# A minibinder interface with Mobile mystery protein A

The target was Mobile mystery protein A from a Chitinophagaceae bacterium.

Target sequence: MVNKKQRLILEQVSRNLATFQQGAYTPFPSEGWVRTIRKAINMSLAQLARRLQKKPPTVNDFEKREQAGTITLQSLREIAEAMDMKLVYAIVPKSGTLDEMVNEKVALKAQEIVNRTSTTMALEDQENTKARLLDAFAEKKIELKNEMPKFLWD

Starting binder: MSLSDLSPEERRRLAEVLRRYIEEHVRRGLIPPEEADPARVFGRFTPDRTAYFLFKAFEPGQDFEKARRLARALAREGLGEAFAEVLEEYFQ

This is the structural model for those sequences.
């Protein structure tokens, strides 16, 4: 059965994420983005604190929490807006596209299933068995890609 | 287990698919050209992706579990350097 809705969602999300994929290769600055940007535009800690209606030590703590990865998304958004900026983020595959990640998982699972089945049928025939396995693998890949079953992620 | 367990033909096929991966992903704008260093690119591979590329280097119908075992071993030893060495062997 073809899961048309799931495939359409994957295709759309994969396209949207692709625009962020190069960002996975941009190094996170050691001081964090807030401090780096603030210094780049020559905004003082006190000036940013006033824009946030906070005290300078509080803003310094925000910058340190960004460096440590413990800052909330809400705080990052508020800081970005205080600097007349917009927080943009994404969660992307470590490499390649989302569709490629799914296709690779489908191929690996299809091979697992075909190998398990061939072991049960095994040792009856020689070259014909190899050809049948290739066909079964290709068919199983199509089946799993069309179905996109949750067990791909087990 | 290590990449030395691969036959020369398997190593050549692995190098080819790894080269094409970098070239295609740079061409498609998915990897910035200035970040296309093989060791860095391949260091981002997950064990599943590693197994997938090893499997593609094998003959069709070959030992899938061999690819998985090797992928896990490479993840412990520094995957990017190992794959980069294979690429250099055939394309530098």
């Amino acid at each position: 059965m073809v899961n048309k809705k799931q495939r359409l969602i994957l295709e759309q999300v994969s396209r949207n994420l692709a625009t962020f994929q190069q960002g996975a290769y941009t190094p996170f600055p050691s001081e964090g983005w807030v401090r780096t940007i603030r210094k780049a535009i020559n905004m003082s800690l006190a000036q940013l604190a006033r824009r946030l209606q906070k005290k300078p030590p509080t803003v310094n703590d925000f910058e340190k929490r960004e460096q440590a990865g413990t800052i909330t998304l809400q705080s990052l958004r508020e800081i970005a807006e205080a600097m007349d900026m917009k927080l943009v983020y994404a969660i992307v595959p470590k490499s390649g596209t989302l569709d490629e990640m799914v296709n690779e998982k489908v191929a690996l699972k299809a091979q697992e299933i075909v190998n398990r089945t061939s072991t049960t049928m095994a040792l009856e025939d020689q070259e014909n068995t190899k050809a049948r396995l290739l066909d079964a693998f290709a068919e199983k890949k199509i089946e799993l890609k069309n179905e996109m079953p949750k067990f791909l992620w087990d | 287990m290590s990449l030395s367990d691969l036959s020369p033909e398997e190593r050549r096929r692995l190098a080819e698919v790894l080269r094409r991966y970098i070239e295609e992903h740079v061409r498609r704008g998915l990897i910035p050209p200035e970040e296309a260093d093989p060791a860095r690119v391949f260091g981002r591979f997950t064990p599943d992706r590693t197994a997938y590329f090893l499997f593609k280097a094998f003959e069709p119908g070959q030992d899938f579990e061999k690819a998985r075992r090797l992928a896990r071993a490479l993840a412990r030893e520094g995957l990017g350097e190992a794959f980069a060495e294979v690429l250099e062997e055939y394309f530098q």

All structures and effects on binding were computed from a structure prediction model's view of the interface, and none was measured.

## Around the target's Glu100, Glu104 and Tyr25

The first change, R28Y, was predicted to weaken binding. Arg28, on the binder's first helix, had formed a salt bridge with the target's Glu100. The variant could not be placed reliably on the target, plausibly because a neutral tyrosine cannot supply that charge pairing.

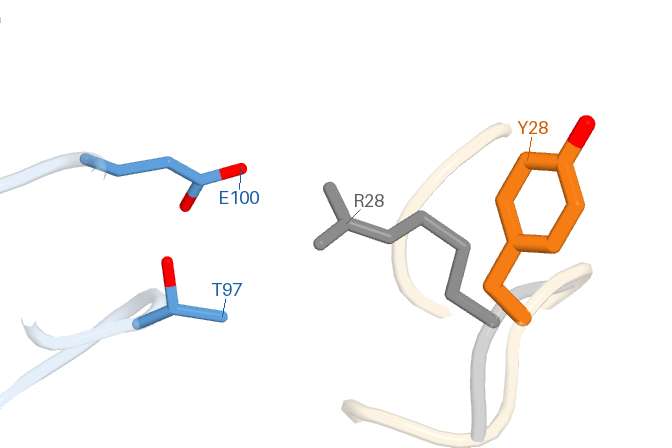
R28Y overlaid on the earlier pose, with the old side chain gray, the new one orange and the target's Thr97 and Glu100 blue. Only one of the repeated predictions is pictured each time, with dashes for its possible hydrogen bonds; some don't hold up in repeat predictions, and the text doesn't count them.

R49Y, on the third helix, was also expected to hurt. The binder's Arg49 had hydrogen-bonded to the backbone and side chain of the target's Ser95 and formed a salt bridge with its Glu104. With tyrosine the binding geometry became uncertain, again suggesting that positive charge mattered.

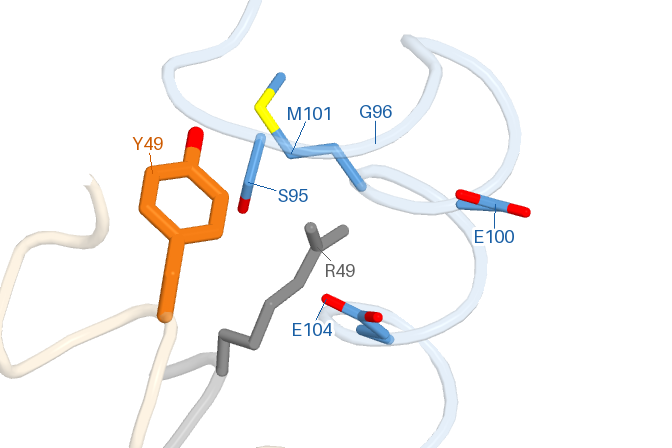
R49Y overlaid on the earlier pose, near the target's Ser95 and Glu104.

Combining G29A, R44Y and F53W reduced predicted binding. The binder's Gly29 had made a backbone hydrogen bond to target Gln22, its Arg44 had engaged target Ala24 and Tyr25, and its Phe53 had only grazed target Glu104. No dependable complex emerged, and no single change could be blamed.

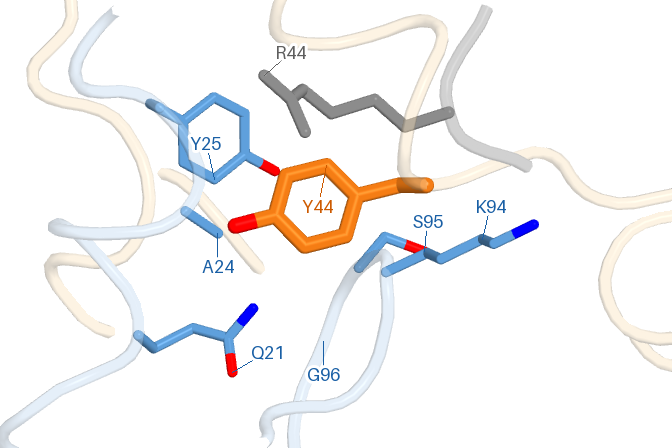
R44Y superimposed on the earlier pose, beside the target's Ala24, Tyr25 and Lys94.

R49K brought a large predicted gain, and this variant replaced the starting binder as the working design. The binder's Lys49 kept the salt bridge to target Glu104 and still lay against target Ser95, although the hydrogen bonds to that serine were gone. Lysine may have fitted the needed charge into this space more comfortably, but the contacts alone did not explain the gain.

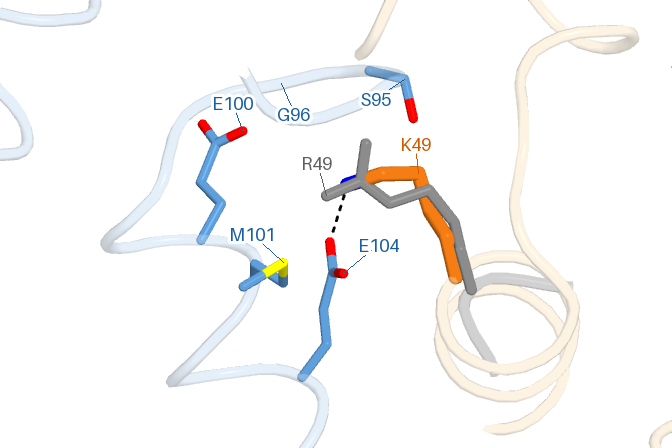
R49K with the target's Ser95, Glu100 and Glu104.

## The binder's loops and their neighbours

Together, I31F, P32A and G61A were expected to hurt greatly. The binder's loop residues Ile31 and Pro32 had rested against target Tyr25, with the proline also reaching target Gln22, while binder Gly61 had skimmed target Lys130 and Leu134. The variant had no well-defined placement. Extra bulk or altered backbone flexibility could have been responsible, but the changes were not tested separately.

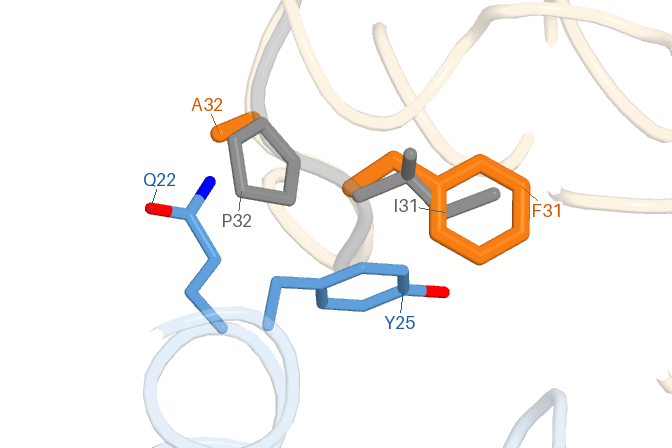
I31F and P32A overlaid on the earlier pose, by the target's Gln22 and Tyr25.

With E35K, predicted binding improved, and the change was carried forward. Like the glutamate before it, the binder's Lys35 leaned on target Tyr25, but it added a hydrogen bond to that residue's backbone. Lysine can donate such a bond and a charged glutamate cannot, which may have helped. The binder's Arg44 also gained packing against target Ala24 and a hydrogen bond to the backbone of target Lys94.

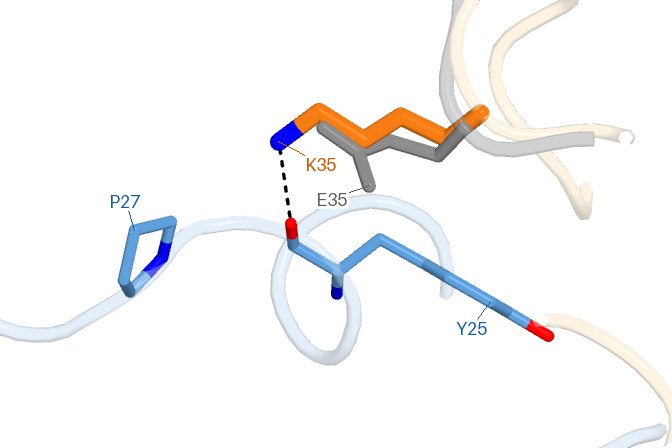
E35K beside the target's Tyr25 and Pro27.

T46V produced a large predicted loss. The binder's loop residue Thr46 had made only glancing contact with target Lys94, yet valine left the complex poorly defined. Valine has a similar shape but no hydroxyl, so that group may have supported the binder's own loop.

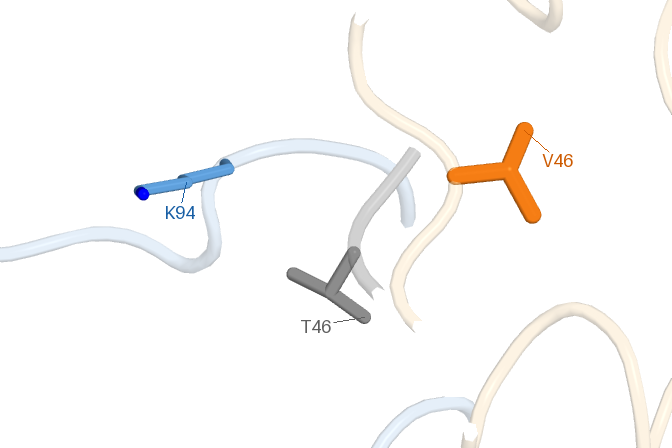
T46V superimposed on the earlier pose, near the target's Lys94.

The variant carrying Y21G, L30I and F45I was predicted to weaken binding sharply. Binder Tyr21 had hydrogen-bonded to the backbone of target Gly96, binder Leu30 had nestled against target Ala18, Gln21 and Thr97, and binder Phe45 had brushed target Ser95. No reliable arrangement was found. Glycine removes the bonding side chain and tends to loosen helices, though either isoleucine could also have contributed.

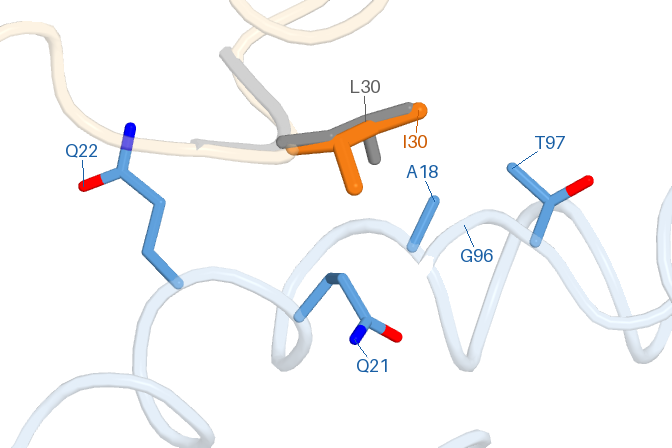
L30I overlaid on the earlier pose, among the target's Ala18, Gln21 and Thr97.

Predicted binding fell steeply with F45L, K49A and Q62E. Alanine could not keep the salt bridge from binder Lys49 to target Glu104, whereas the binder's Phe45 and Gln62 had been only marginally in touch with target Ser95 and Lys130, respectively. The missing charge was a plausible cause, but the changes came together and the variant's position was uncertain.

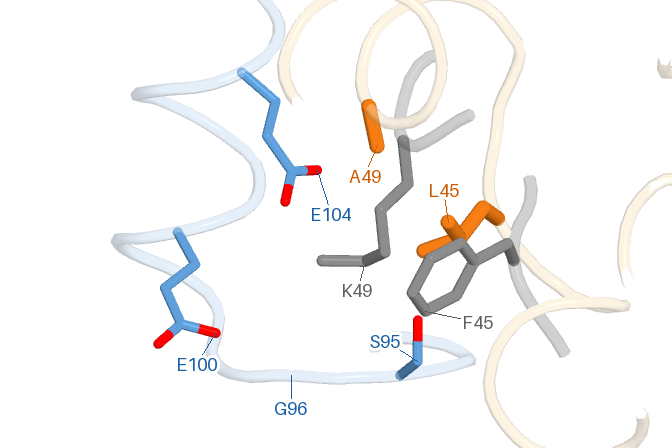
K49A and F45L overlaid on the earlier pose, near the target's Ser95 and Glu104.

## In and around the binder's third helix

K49R, which restored the original residue, was expected to hurt. The binder's Arg49 recovered its hydrogen bonds to target Ser95 and kept the bridge to target Glu104. Elsewhere, binder Phe45 and Phe64 gained packing, while binder Lys35 lost its hydrogen bond to target Tyr25 and binder Phe55 lost contact with target Leu108. Lysine was thus favored in both directions, a reminder that extra hydrogen bonds need not improve a design.

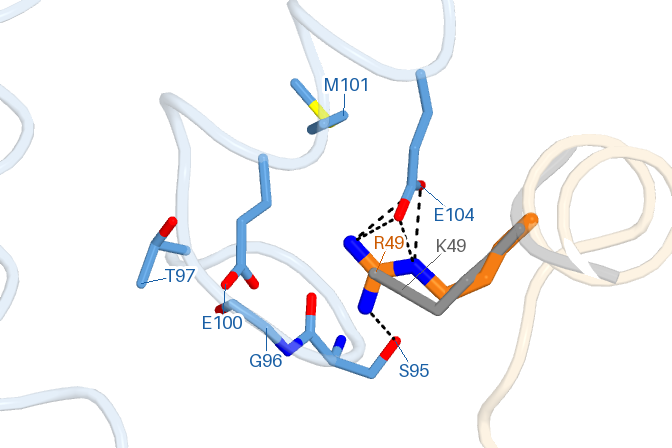
K49R with the target's Ser95, Gly96 and Glu104.

F58G left predicted binding essentially unchanged and was not kept. Neither phenylalanine nor glycine at this position on the binder's third helix made a lasting contact with the target, which probably explained why the ring was dispensable.

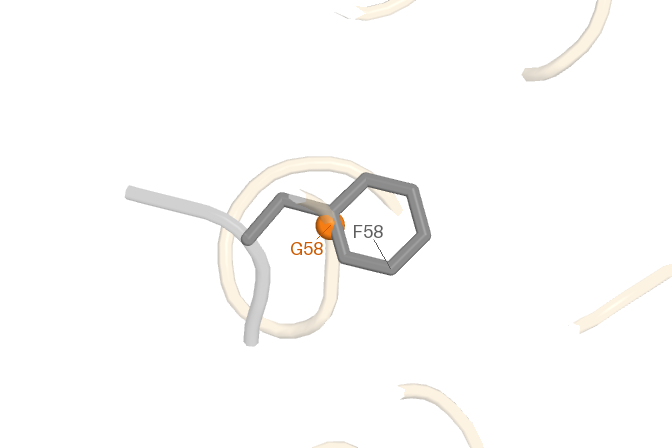
F58G, with no target residue near enough to be drawn.

For F45H, the result was a large predicted loss. Phe45, in the loop before the binder's third helix, had scarcely reached target Ser95, so its contacts did not explain why the variant lacked a clear binding mode. The hydrophobic ring may have supported the binder's fold in a way the more polar histidine could not.

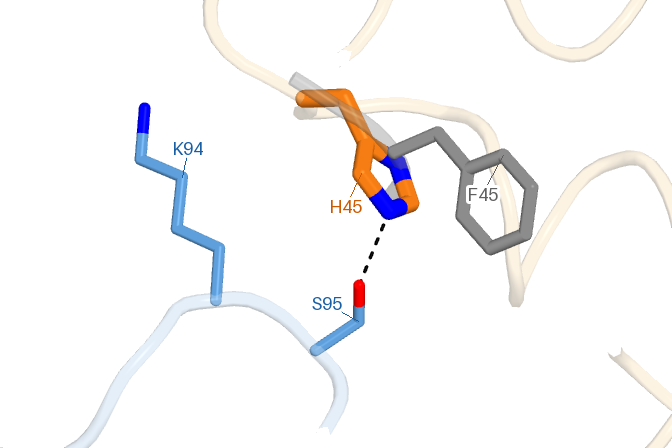
F45H near the target's Lys94 and Ser95.

R12E, A51V and F64L together were predicted to strengthen binding, and all three entered the working design. Binder Val51 kept alanine's contact with target Leu108, offering it a larger hydrophobic side chain. On the binder's fourth helix, Leu64 retained the contact with target Gln111 and also reached target Glu112, which gained a salt bridge from binder Arg68. Binder position 12 had no stable target contact before or after.

Meanwhile, the binder's Phe55 exchanged target Leu108 for Phe137, and binder Lys35 lost its hydrogen bond to the target backbone. Better packing and the new charge pair may have outweighed the losses, but no single change could be credited.

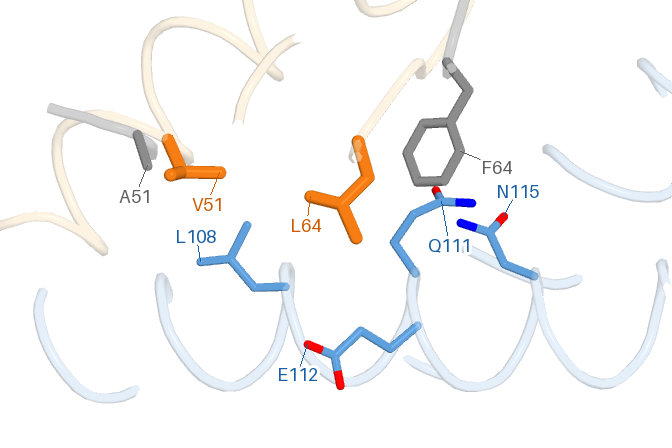
A51V and F64L by the target's Leu108, Gln111 and Glu112, with the old binder laid onto the new pose.

Tried on this new working design, T46V again greatly reduced predicted binding. The binder's Thr46 had by now settled against target Lys94, and the valine variant once more could not be positioned with confidence. The repeat supported a role for threonine's hydroxyl, although no hydrogen bond from it to the target was seen.

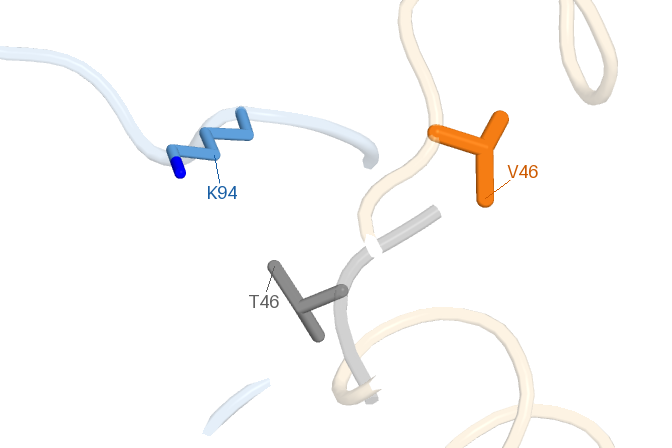
T46V overlaid on the earlier pose, beside the target's Lys94.

Y52M gave a predicted loss. Binder Tyr52 had lain against target Glu104 and Ala107. Methionine kept those contacts and added target Leu108, but binder Phe55 lost its contact with target Phe137. A rigid ring may have held this helix in place better than a flexible chain.

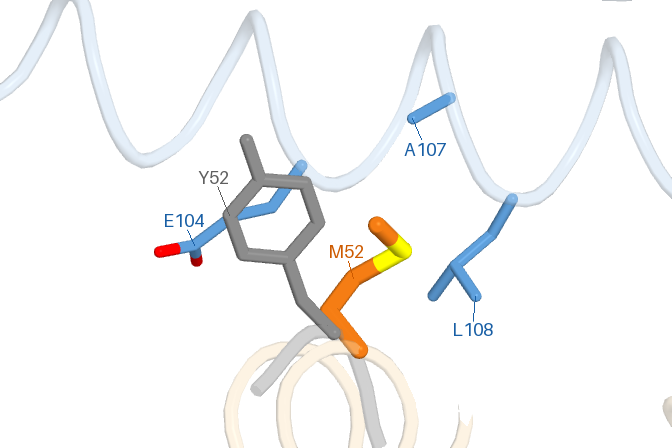
Y52M with the target's Glu104, Ala107 and Leu108.

## Along the target's Lys94 to Glu100

Y21T was expected to hurt severely. Tyr21, on the binder's first helix, had hydrogen-bonded to the backbone of target Gly96, and without it no trustworthy complex was obtained. Threonine also has a hydroxyl but was probably too short to reach, a reading consistent with the earlier variant containing Y21G.

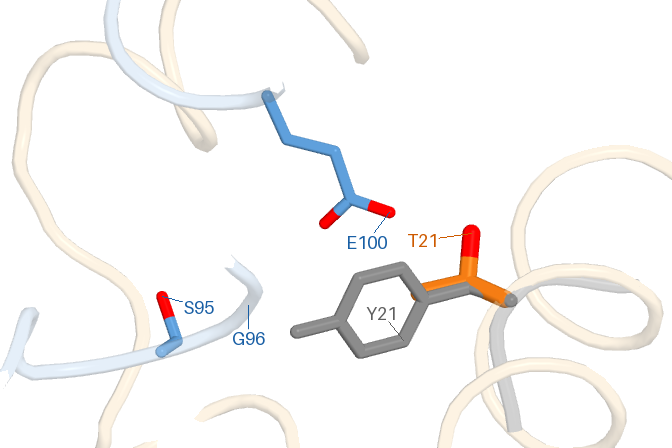
Y21T superimposed on the earlier pose, near the target's Ser95 and Gly96.

A large predicted loss followed H25Y. The binder's His25 had hydrogen-bonded to target Glu100, and the new tyrosine did so too while adding contact with target Gly96. These contacts did not account for the loss, although the longer side chain may have fitted the space less well.

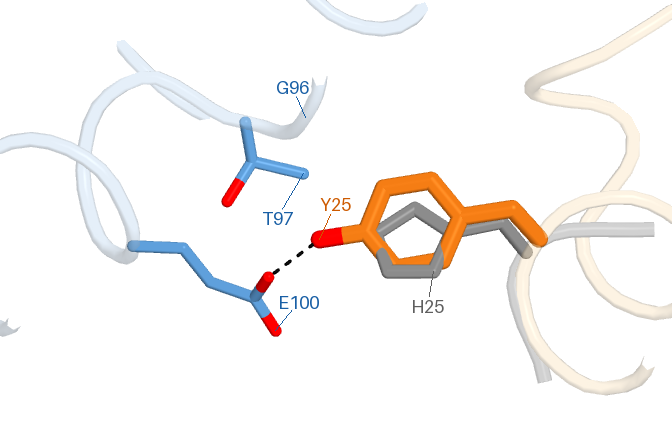
The binder's H25Y change beside the target's Gly96, Thr97 and Glu100.

On its own, R44Y was predicted to weaken binding greatly. Arg44, on the binder's second helix, had linked separate stretches of the target, lying against target Tyr25 and hydrogen-bonding to the backbone of target Lys94. The variant's placement was unresolved, perhaps because a stiff ring could not serve both roles as the long, flexible arginine had.

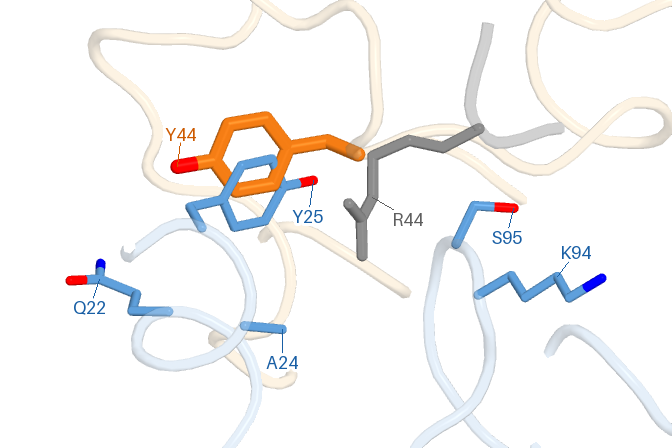
R44Y overlaid on the earlier pose, with the target's Tyr25 and Lys94.

## The interface as a whole

The best design carried R12E, E35K, R49K, A51V and F64L. Its predicted binding was much improved over the start, and its interface was modelled with confidence.

Final binder: MSLSDLSPEERERLAEVLRRYIEEHVRRGLIPPEKADPARVFGRFTPDKTVYFLFKAFEPGQDLEKARRLARALAREGLGEAFAEVLEEYFQ

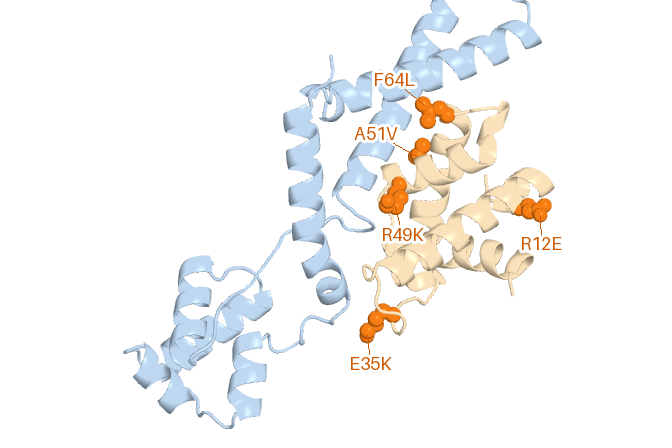
The final complex, with the target pale blue, the binder pale orange and side chains that differ from the start as orange spheres.

The predictions favored positive binder side chains opposite the target's glutamates: Arg28 at Glu100, Lys49 at Glu104 and, though never varied, Arg68 at Glu112. At binder position 49, lysine was preferred to arginine. They also favored the binder's Tyr21 and Arg44 as long hydrogen-bonding side chains for the target's loop backbone, its compact His25 for target Glu100, and lysine over glutamate at its position 35.

In the favored packing, the binder's Leu30, Ile31 and Pro32 covered the target's Ala18 to Tyr25 region, while its Val51, aromatic Tyr52, Phe55 and Leu64 lined the target helix from Glu104 to Glu112. Of these, only Tyr52 was tested alone.

The predictions argued against putting tyrosine at binder positions 25, 28, 44 or 49, and against shortening its Tyr21. They also favored keeping the binder's Phe45 and Thr46, whose modest contacts with the target gave little warning of the predicted cost of replacing them.